A tyrosine exposed on a strand anchored the site on the target, a TonB-dependent receptor from Alphaproteobacteria (possibly a single domain of it). The binder was a 121-residue nanobody. All structures and binding outcomes here were predicted, and none was measured.

Target sequence: MADRFSAHADSPEAPATAPYPIVPSDTVELPQVPKGIYVGTGGDLTLRGMRGSADVTYRNLPDASYIAVRAQYVRATGTTATNLIAEA

Starting nanobody: QVQLQESGGGLEQPGGSLRLSCATSGVFVSDVFIGWYRQAPGKQRELVATFTLSGTKFYADFVEGRFTISRDNAKNTVYLQMNGLRPEDTAVYYCHALKVYEETESYSSYWGQGTQVTVSS

Modelled complex:
């Protein structure tokens, strides 16, 4: 069930990451790949994971929720959720 | 059992200050996203401020430097110092905690009962 990745699978060879606010973009990838995304204000979230070949949309996410996904992109198109925090 | 108990709300004048407290038990405030949401009548609930899992602070844009989130890990309590209050800050303020379980890629979400903040016009 579940594709489980720990922070340690990413950490030994990657630069240290700190939490940062996500600015959705259709063309610019995230500055650092997070462990997951805190969703402050709910809605839809369209993203592409590190190993994904296509965008995925999470619909109707609640306020104050969390998505455990290592996103390479968070798209402006198809994302209505706001106050998104990339967690390192 | 996780419990979040807000206090410190009340009536204030524009430009005034209030300090909200969220006494927390059942989870360490250092192990969760923990912070404040607010909901005004007829409006959607919105994030005000939160600590991230690493302890970094995040503020919604409307805060504009007027509010400061802080915590006392020894007392397991989170605070919101609210300065420069405006009538549009009138809302019920809720403490919220989110615990992430990385092994199952899941989370638990906990809300307090809320404390009313009223800023007279």
């Amino acid at each position: 069930m579940a594709d489980r990745f720990s922070a340690h699978a990413d950490s030994p060879e990657a630069p240290a990451t700190a939490p940062y606010p996500i600015v959705p973009s259709d063309t610019v990838e995230l500055p650092q790949v997070p462990k997951g995304i805190y969703v402050g204000t709910g809605g839809d979230l369209t993203l592409r994971g590190m190993r994904g070949s296509a965008d995925v949309t999470y619909r109707n996410l609640p306020d104050a929720s969390y998505i455990a996904v290592r996103a390479q992109y968070v798209r402006a198109t198809g994302t209505t959720a706001t106050n998104l925090i990339a967690e390192a | 059992q996780v419990q979040l108990q807000e206090s410190g709300g009340g009536l204030e004048q524009p430009g005034g200050s209030l300090r909200l407290s969220c006494a927390t038990s059942g989870v360490f405030v250092s192990d969760v996203f923990i912070g404040w949401y607010r909901q005004a009548p007829g409006k959607q609930r919105e994030l005000v401020a939160t600590f991230t899992l690493s302890g970094t602070k995040f503020y919604a844009d409307f805060v504009e430097g007027r509010f400061t989130i802080s915590r006392d890990n020894a007392k397991n309590t989170v605070y919101l110092q609210m300065n420069g209050l405006r009538p549009e800050d009138t809302a019920v303020y809720y403490c919220h905690a989110l615990k992430v379980y990385e092994e199952t890629e899941s989370y638990s979400s906990y809300w307090g009962q809320g404390t009313q903040v009223t800023v007279s016009s």

Numbering ran sequentially along each chain, without an antibody scheme. That tyrosine, target Y38, lay against binder F33 and L98 and hydrogen-bonded to framework Y37. CDR2 covered target P19, P21, I85 and E87, while CDR3 ran along target A64, S65 and Y66. Each variant was built on the running best, initially the starting nanobody.

L53H replaced a CDR2 leucine that rested against target E87. The predicted affinity showed a steep decline from the running best. No reliable binding arrangement emerged, so contacts could not explain why histidine fared badly beside the glutamate.

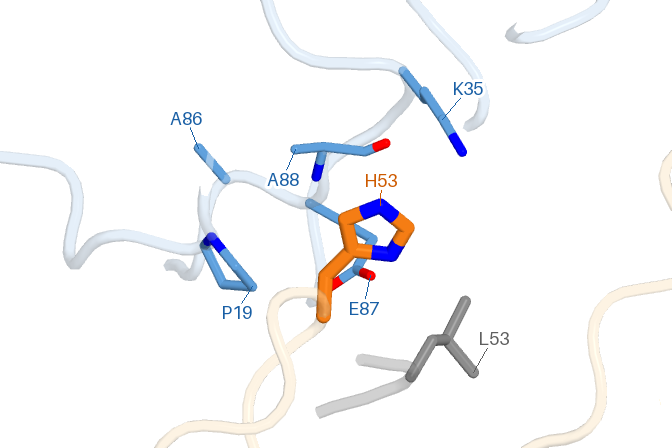
L53H overlaid on the earlier pose near target P19, K35 and E87, with the old side chain gray, the new one orange and target residues blue. Only one of the repeated predictions is pictured each time, with dashes for its possible hydrogen bonds; the text counts only contacts that most of the models share.

L98I+E105N+Y107F altered CDR3, where L98 touched target Y38, S65 and Y66, E105 met target A68, and Y107 lay on target S65 and Y66. Seemingly, this variant's modelled affinity was lower than that of the running best. I98 traded target Y66 for A64, N105 and F107 kept their partners, and binder T50 reached target Y38. Poorer coverage of Y66 or removal of the binder's tyrosine hydroxyl may have mattered.

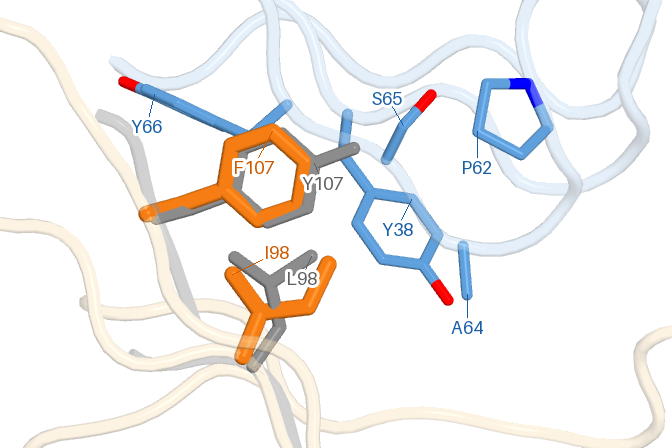
L98I and Y107F beside target Y38, A64, S65 and Y66.

L53I+S54L+F58V changed CDR2 residues that touched, respectively, target E87, target P19, and target P21 and I85. Per the model, it probably lowered affinity sharply. The binder could not be placed with confidence. Valine plausibly failed to span the nonpolar surface under the phenyl ring, although the changes were confounded.

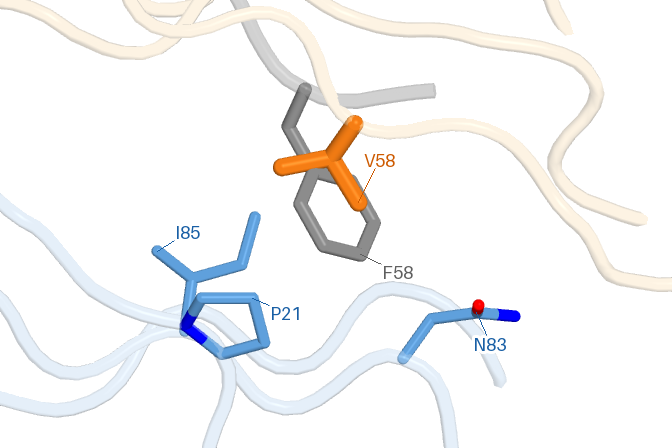
F58V beside target P21, N83 and I85.

T52V+L53Y+E103M involved T52, lying on target P19 and I85, L53, on target E87, and CDR3 residue E103, which had no lasting partner. The computed affinity registered a large decline from the running best. Y53 hydrogen-bonded to E87, but V52 retained only P19 and M103 remained unengaged. Binder F33 also lost target Y66, and binder S54 lost P19. The new hydrogen bond apparently did not repay the lost packing.

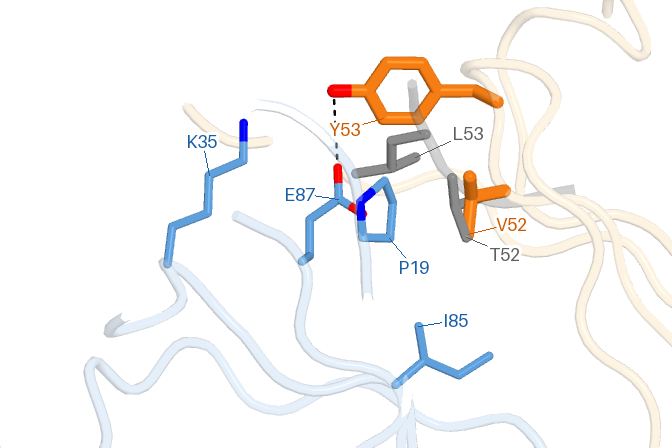
T52V and L53Y near target P19, I85 and E87.

L53I, by itself, moved the branch point of the side chain resting on target E87. Compared with the running best, its predicted affinity appeared higher, and the change was carried forward. I53 only grazed E87, and binder S54 eased away from target P19. Reduced contact did not readily explain a gain, though withdrawing a nonpolar group from a carboxylate may have left the charge better hydrated.

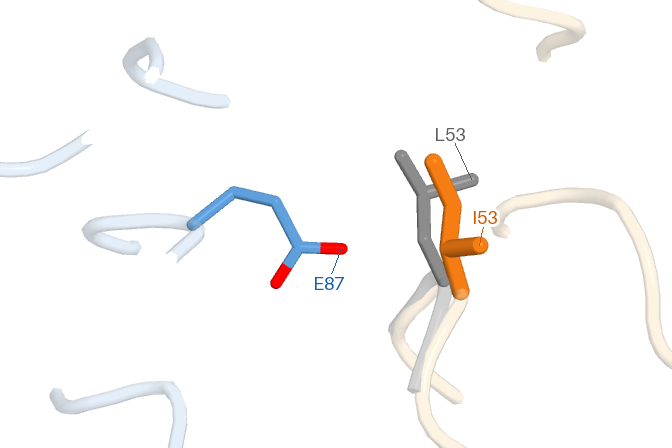
L53I next to target E87.

T52V+T56D+L98Y replaced two threonines touching target P19 and the leucine on target Y38, S65 and Y66. According to the model, the combination probably cut affinity severely. It yielded no dependable complex. A charge against proline, or an extra ring crowded between the target tyrosines, could have been responsible.

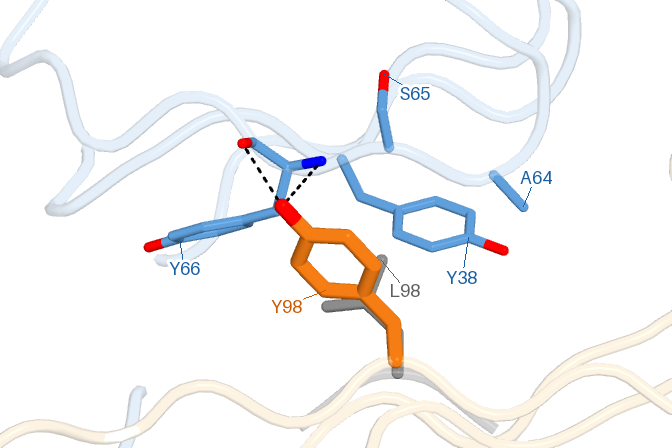
L98Y among target Y38, A64, S65 and Y66.

F33L+H96F+E105L changed the CDR1 ring spanning target Y38, Y66 and E87, together with the CDR3 residues on target A64 and A68. The affinity prediction was a marked decline from the running best. L33 held only Y38, F96 added Y38 to A64, and L105 stayed on A68. Binder T52 and S54 regained target I85 and P19, respectively. Losing the reach of F33 may have outweighed those additions.

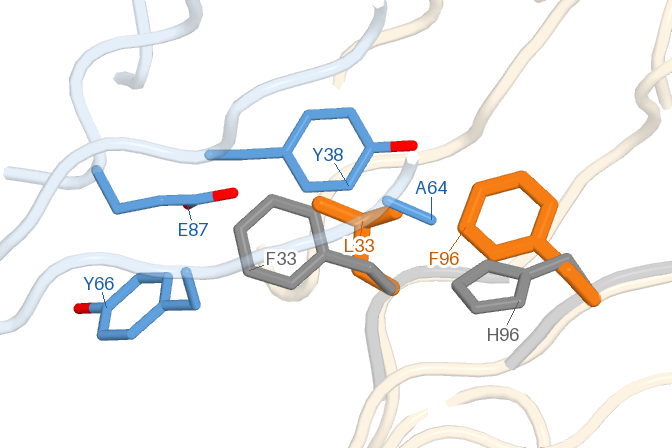
F33L and H96F with target Y38, A64, Y66 and E87.

F58S removed the CDR2 ring lying across target P21 and I85. This variant's computed affinity seemed far lower than that of the running best, and its position on the target was unresolved. As a lone change, it pointed directly to the ring, presumably because a small polar serine could not bury this hydrophobic patch.

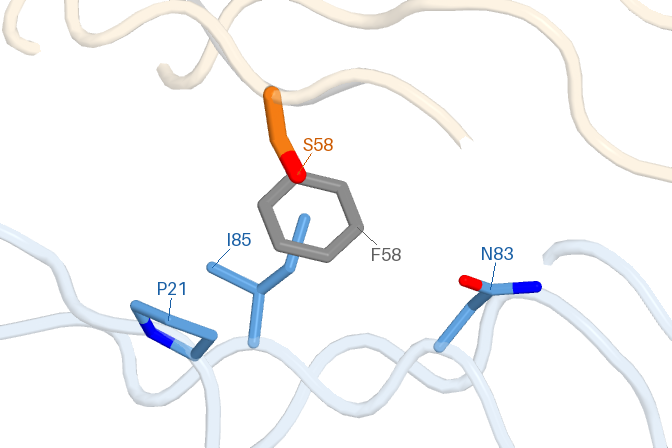
F58S overlaid on the earlier pose near target P21, N83 and I85.

T52R+H96Y+Y107I altered the residues facing target P19, target A64, and target S65 and Y66, in that order. Per the model, it probably weakened binding greatly. No convincing placement was found. Arginine and tyrosine may have been too bulky for their positions, while isoleucine lacked the flat face that Y107 had offered.

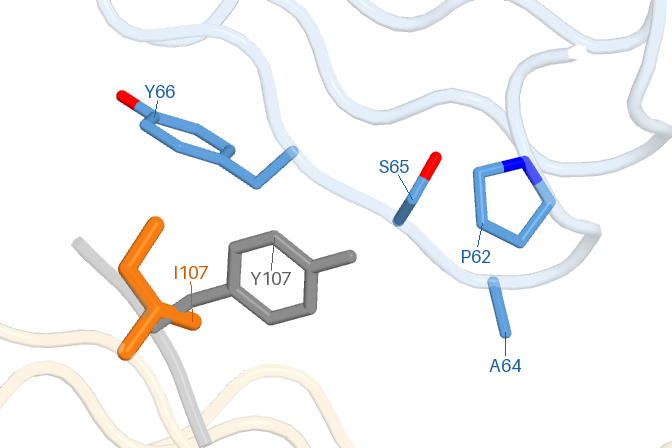
Y107I overlaid on the earlier pose near target A64, S65 and Y66.

T56V+L98I+Y107F made conservative changes to the threonine on target P19 and the CDR3 pair on target S65 and Y66, of which L98 also touched target Y38. Predicted affinity fell far below the running best. Yet these contacts all persisted, I98 added target A64, and binder T50 met Y38, leaving the drop unexplained. L98I and Y107F had now appeared together in two declines, casting suspicion on the pair without separating them.

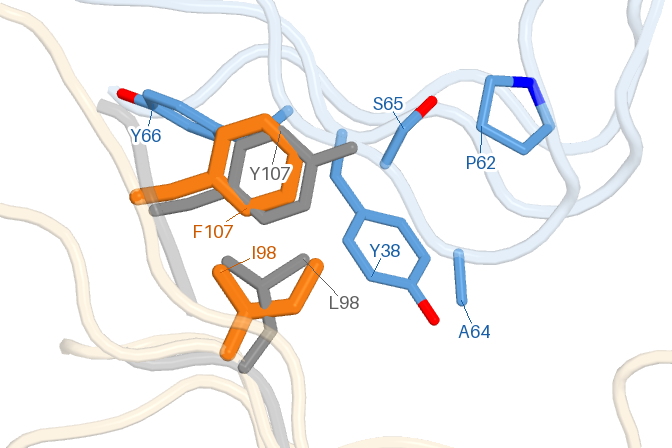
L98I and Y107F against target Y38, A64, S65 and Y66.

T52F+S54H+Y107L changed T52 on target P19, S54 at the fringe of target P19 and E87, and Y107 on target S65 and Y66. Seemingly, the modelled affinity was much lower than the running best's. F52 spread over target P19, Y38, I85 and E87, H54 reached target F5, and L107 scarcely met Y66. The binder shifted, its F33 leaving E87 and its Y37 losing both packing on target G40 and a hydrogen bond to the target A64 backbone. The new phenyl ring may have levered it out of position.

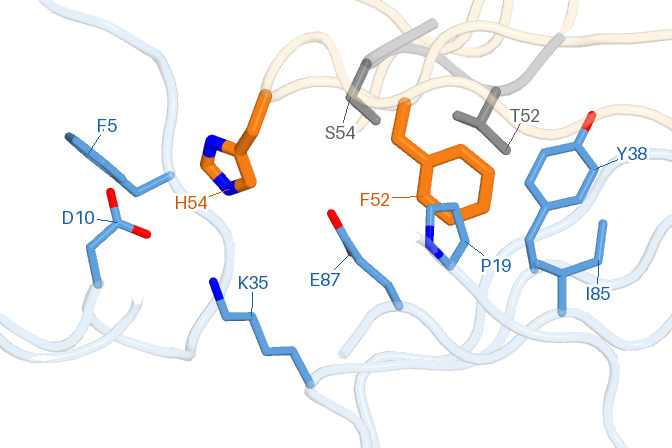
T52F and S54H with target F5, P19, Y38, I85 and E87.

T52D+T56V+E105G replaced both threonines on target P19 and the glutamate on target A68. Per the model, it probably boosted affinity, and all three changes joined L53I in the running best. D52 touched P19 and target E87, despite their like-charged carboxylates in the latter pairing, V56 stayed on P19, and G105 hardly reached A68. In this design binder S54 hydrogen-bonded to the target A16 backbone. Valine may have suited the nonpolar proline, and glycine may have relaxed CDR3, but no change could be credited alone.

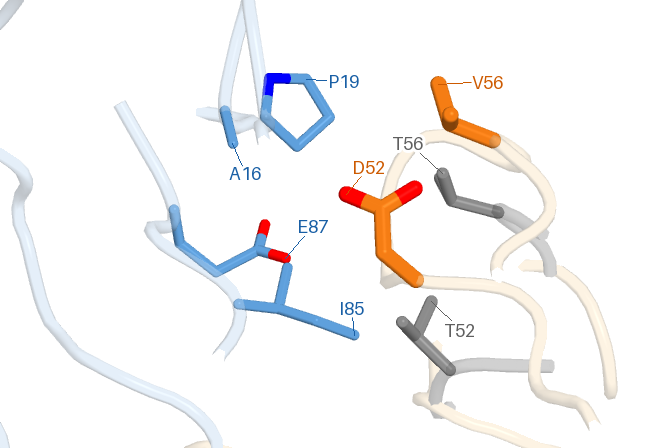
T52D and V56's parent threonine changed to valine (T56V), near target A16, P19, I85 and E87.

D52F+L98I+K99R changed the aspartate beside target P19 and E87, the leucine now on target S65 and Y66, and a CDR3 lysine without a stable partner. The computed affinity showed a large decline from the running best. F52 again covered target P19, Y38, I85 and E87, I98 added target Y38 and A64, and R99 stayed free. The binder moved, with its R45 packing against target D63. Both F52 variants had shifted, suggesting that the ring gained its contacts at the expense of overall fit.

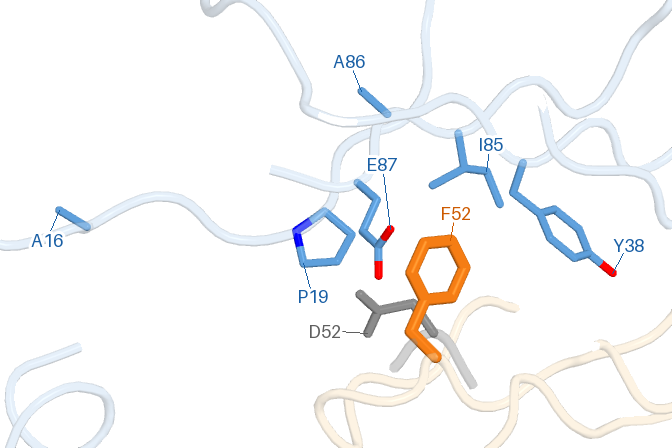
D52F among target P19, Y38, I85 and E87.

Y107L exchanged the ring on target S65 and Y66 for a branched aliphatic side chain. Against the running best, its predicted affinity appeared far lower. No trustworthy pose remained. Hydrophobicity alone seemed insufficient here, perhaps because the target strand needed a broad, flat partner.

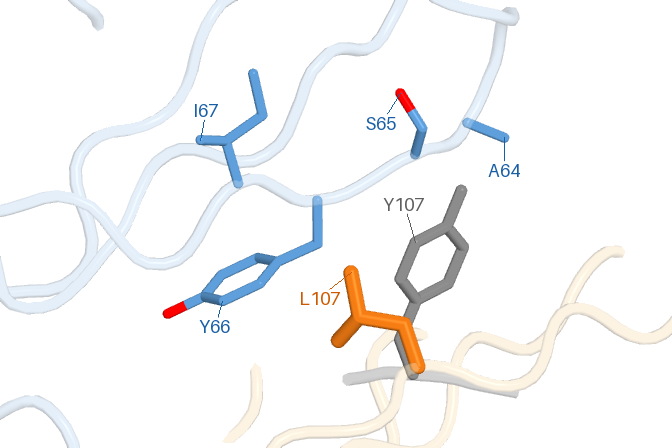
Y107L overlaid on the earlier pose beside target A64, S65 and Y66.

H96W+E102W+Y107F altered H96 on target A64, E102, which brushed target E13, A14 and K35, and Y107 on target S65 and Y66. By the model's account, it probably reduced affinity heavily. The binding geometry was left uncertain. Tryptophan may have overfilled the space over A64, although the other changes could also have contributed.

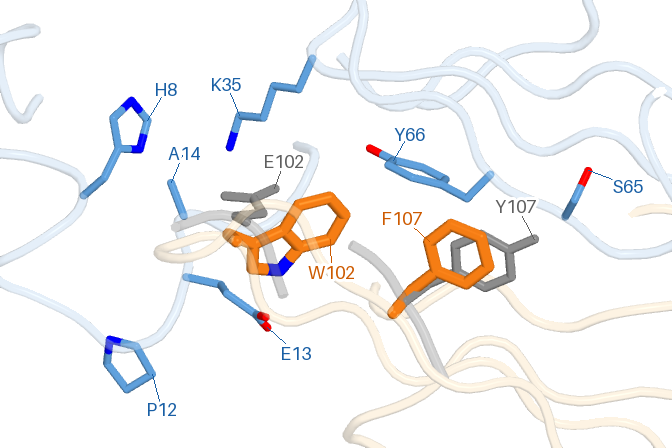
E102W and Y107F overlaid on the earlier pose near target E13, A14, K35, S65 and Y66.

S54G+F58E+Y101L changed the serine bonded to the target A16 backbone, the ring now covering target P19, Y20, P21 and I85, and a CDR3 tyrosine with no regular contact. The affinity prediction was a steep decline from the running best. The nanobody found no well-defined position. A carboxylate on that hydrophobic patch was a likely cause, consistent with F58S, though the lost hydrogen bond may have added to it.

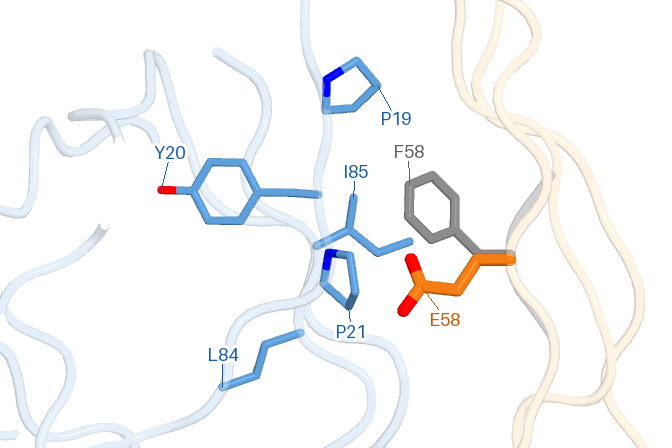
F58E overlaid on the earlier pose near target P19, Y20, P21 and I85.

The best design overall carried T52D+L53I+T56V+E105G. It had a confidently modelled interface and was predicted to bind better than the starting nanobody.

Final sequence: QVQLQESGGGLEQPGGSLRLSCATSGVFVSDVFIGWYRQAPGKQRELVATFDISGVKFYADFVEGRFTISRDNAKNTVYLQMNGLRPEDTAVYYCHALKVYEETGSYSSYWGQGTQVTVSS

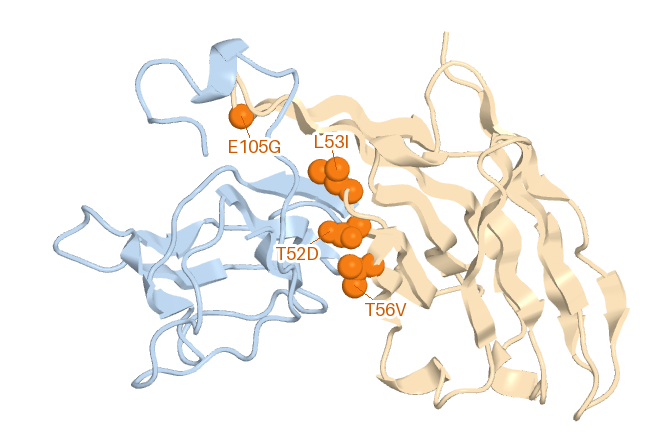
The final complex, with the target pale blue, the binder pale orange and side chains differing from the start as orange spheres.

The predictions favored a binder that kept aromatic rings at F58, over the target's prolines and I85, and at Y107, along target S65 and Y66. Single changes supported both. Combined changes suggested, less directly, keeping F33 across the target tyrosines, leucine at 98, and the modestly sized H96 over target A64. Binder Y37 supplied hydrogen bonds to target Y38 and the G40 backbone, and binder L47, V100 and W111 added packing, but these were never varied.

In CDR2, the predictions preferred isoleucine at 53 and accepted compact residues around target P19, namely D52 and V56, introduced alongside G105 in CDR3. They disfavored variants with rings at 53, bulky residues at 52, small or charged residues at 58, or aliphatic residues at 107. Extra contacts repeatedly accompanied weaker predicted binding, so preserving the existing aromatic fit appeared more useful than enlarging side chains to touch more of the target.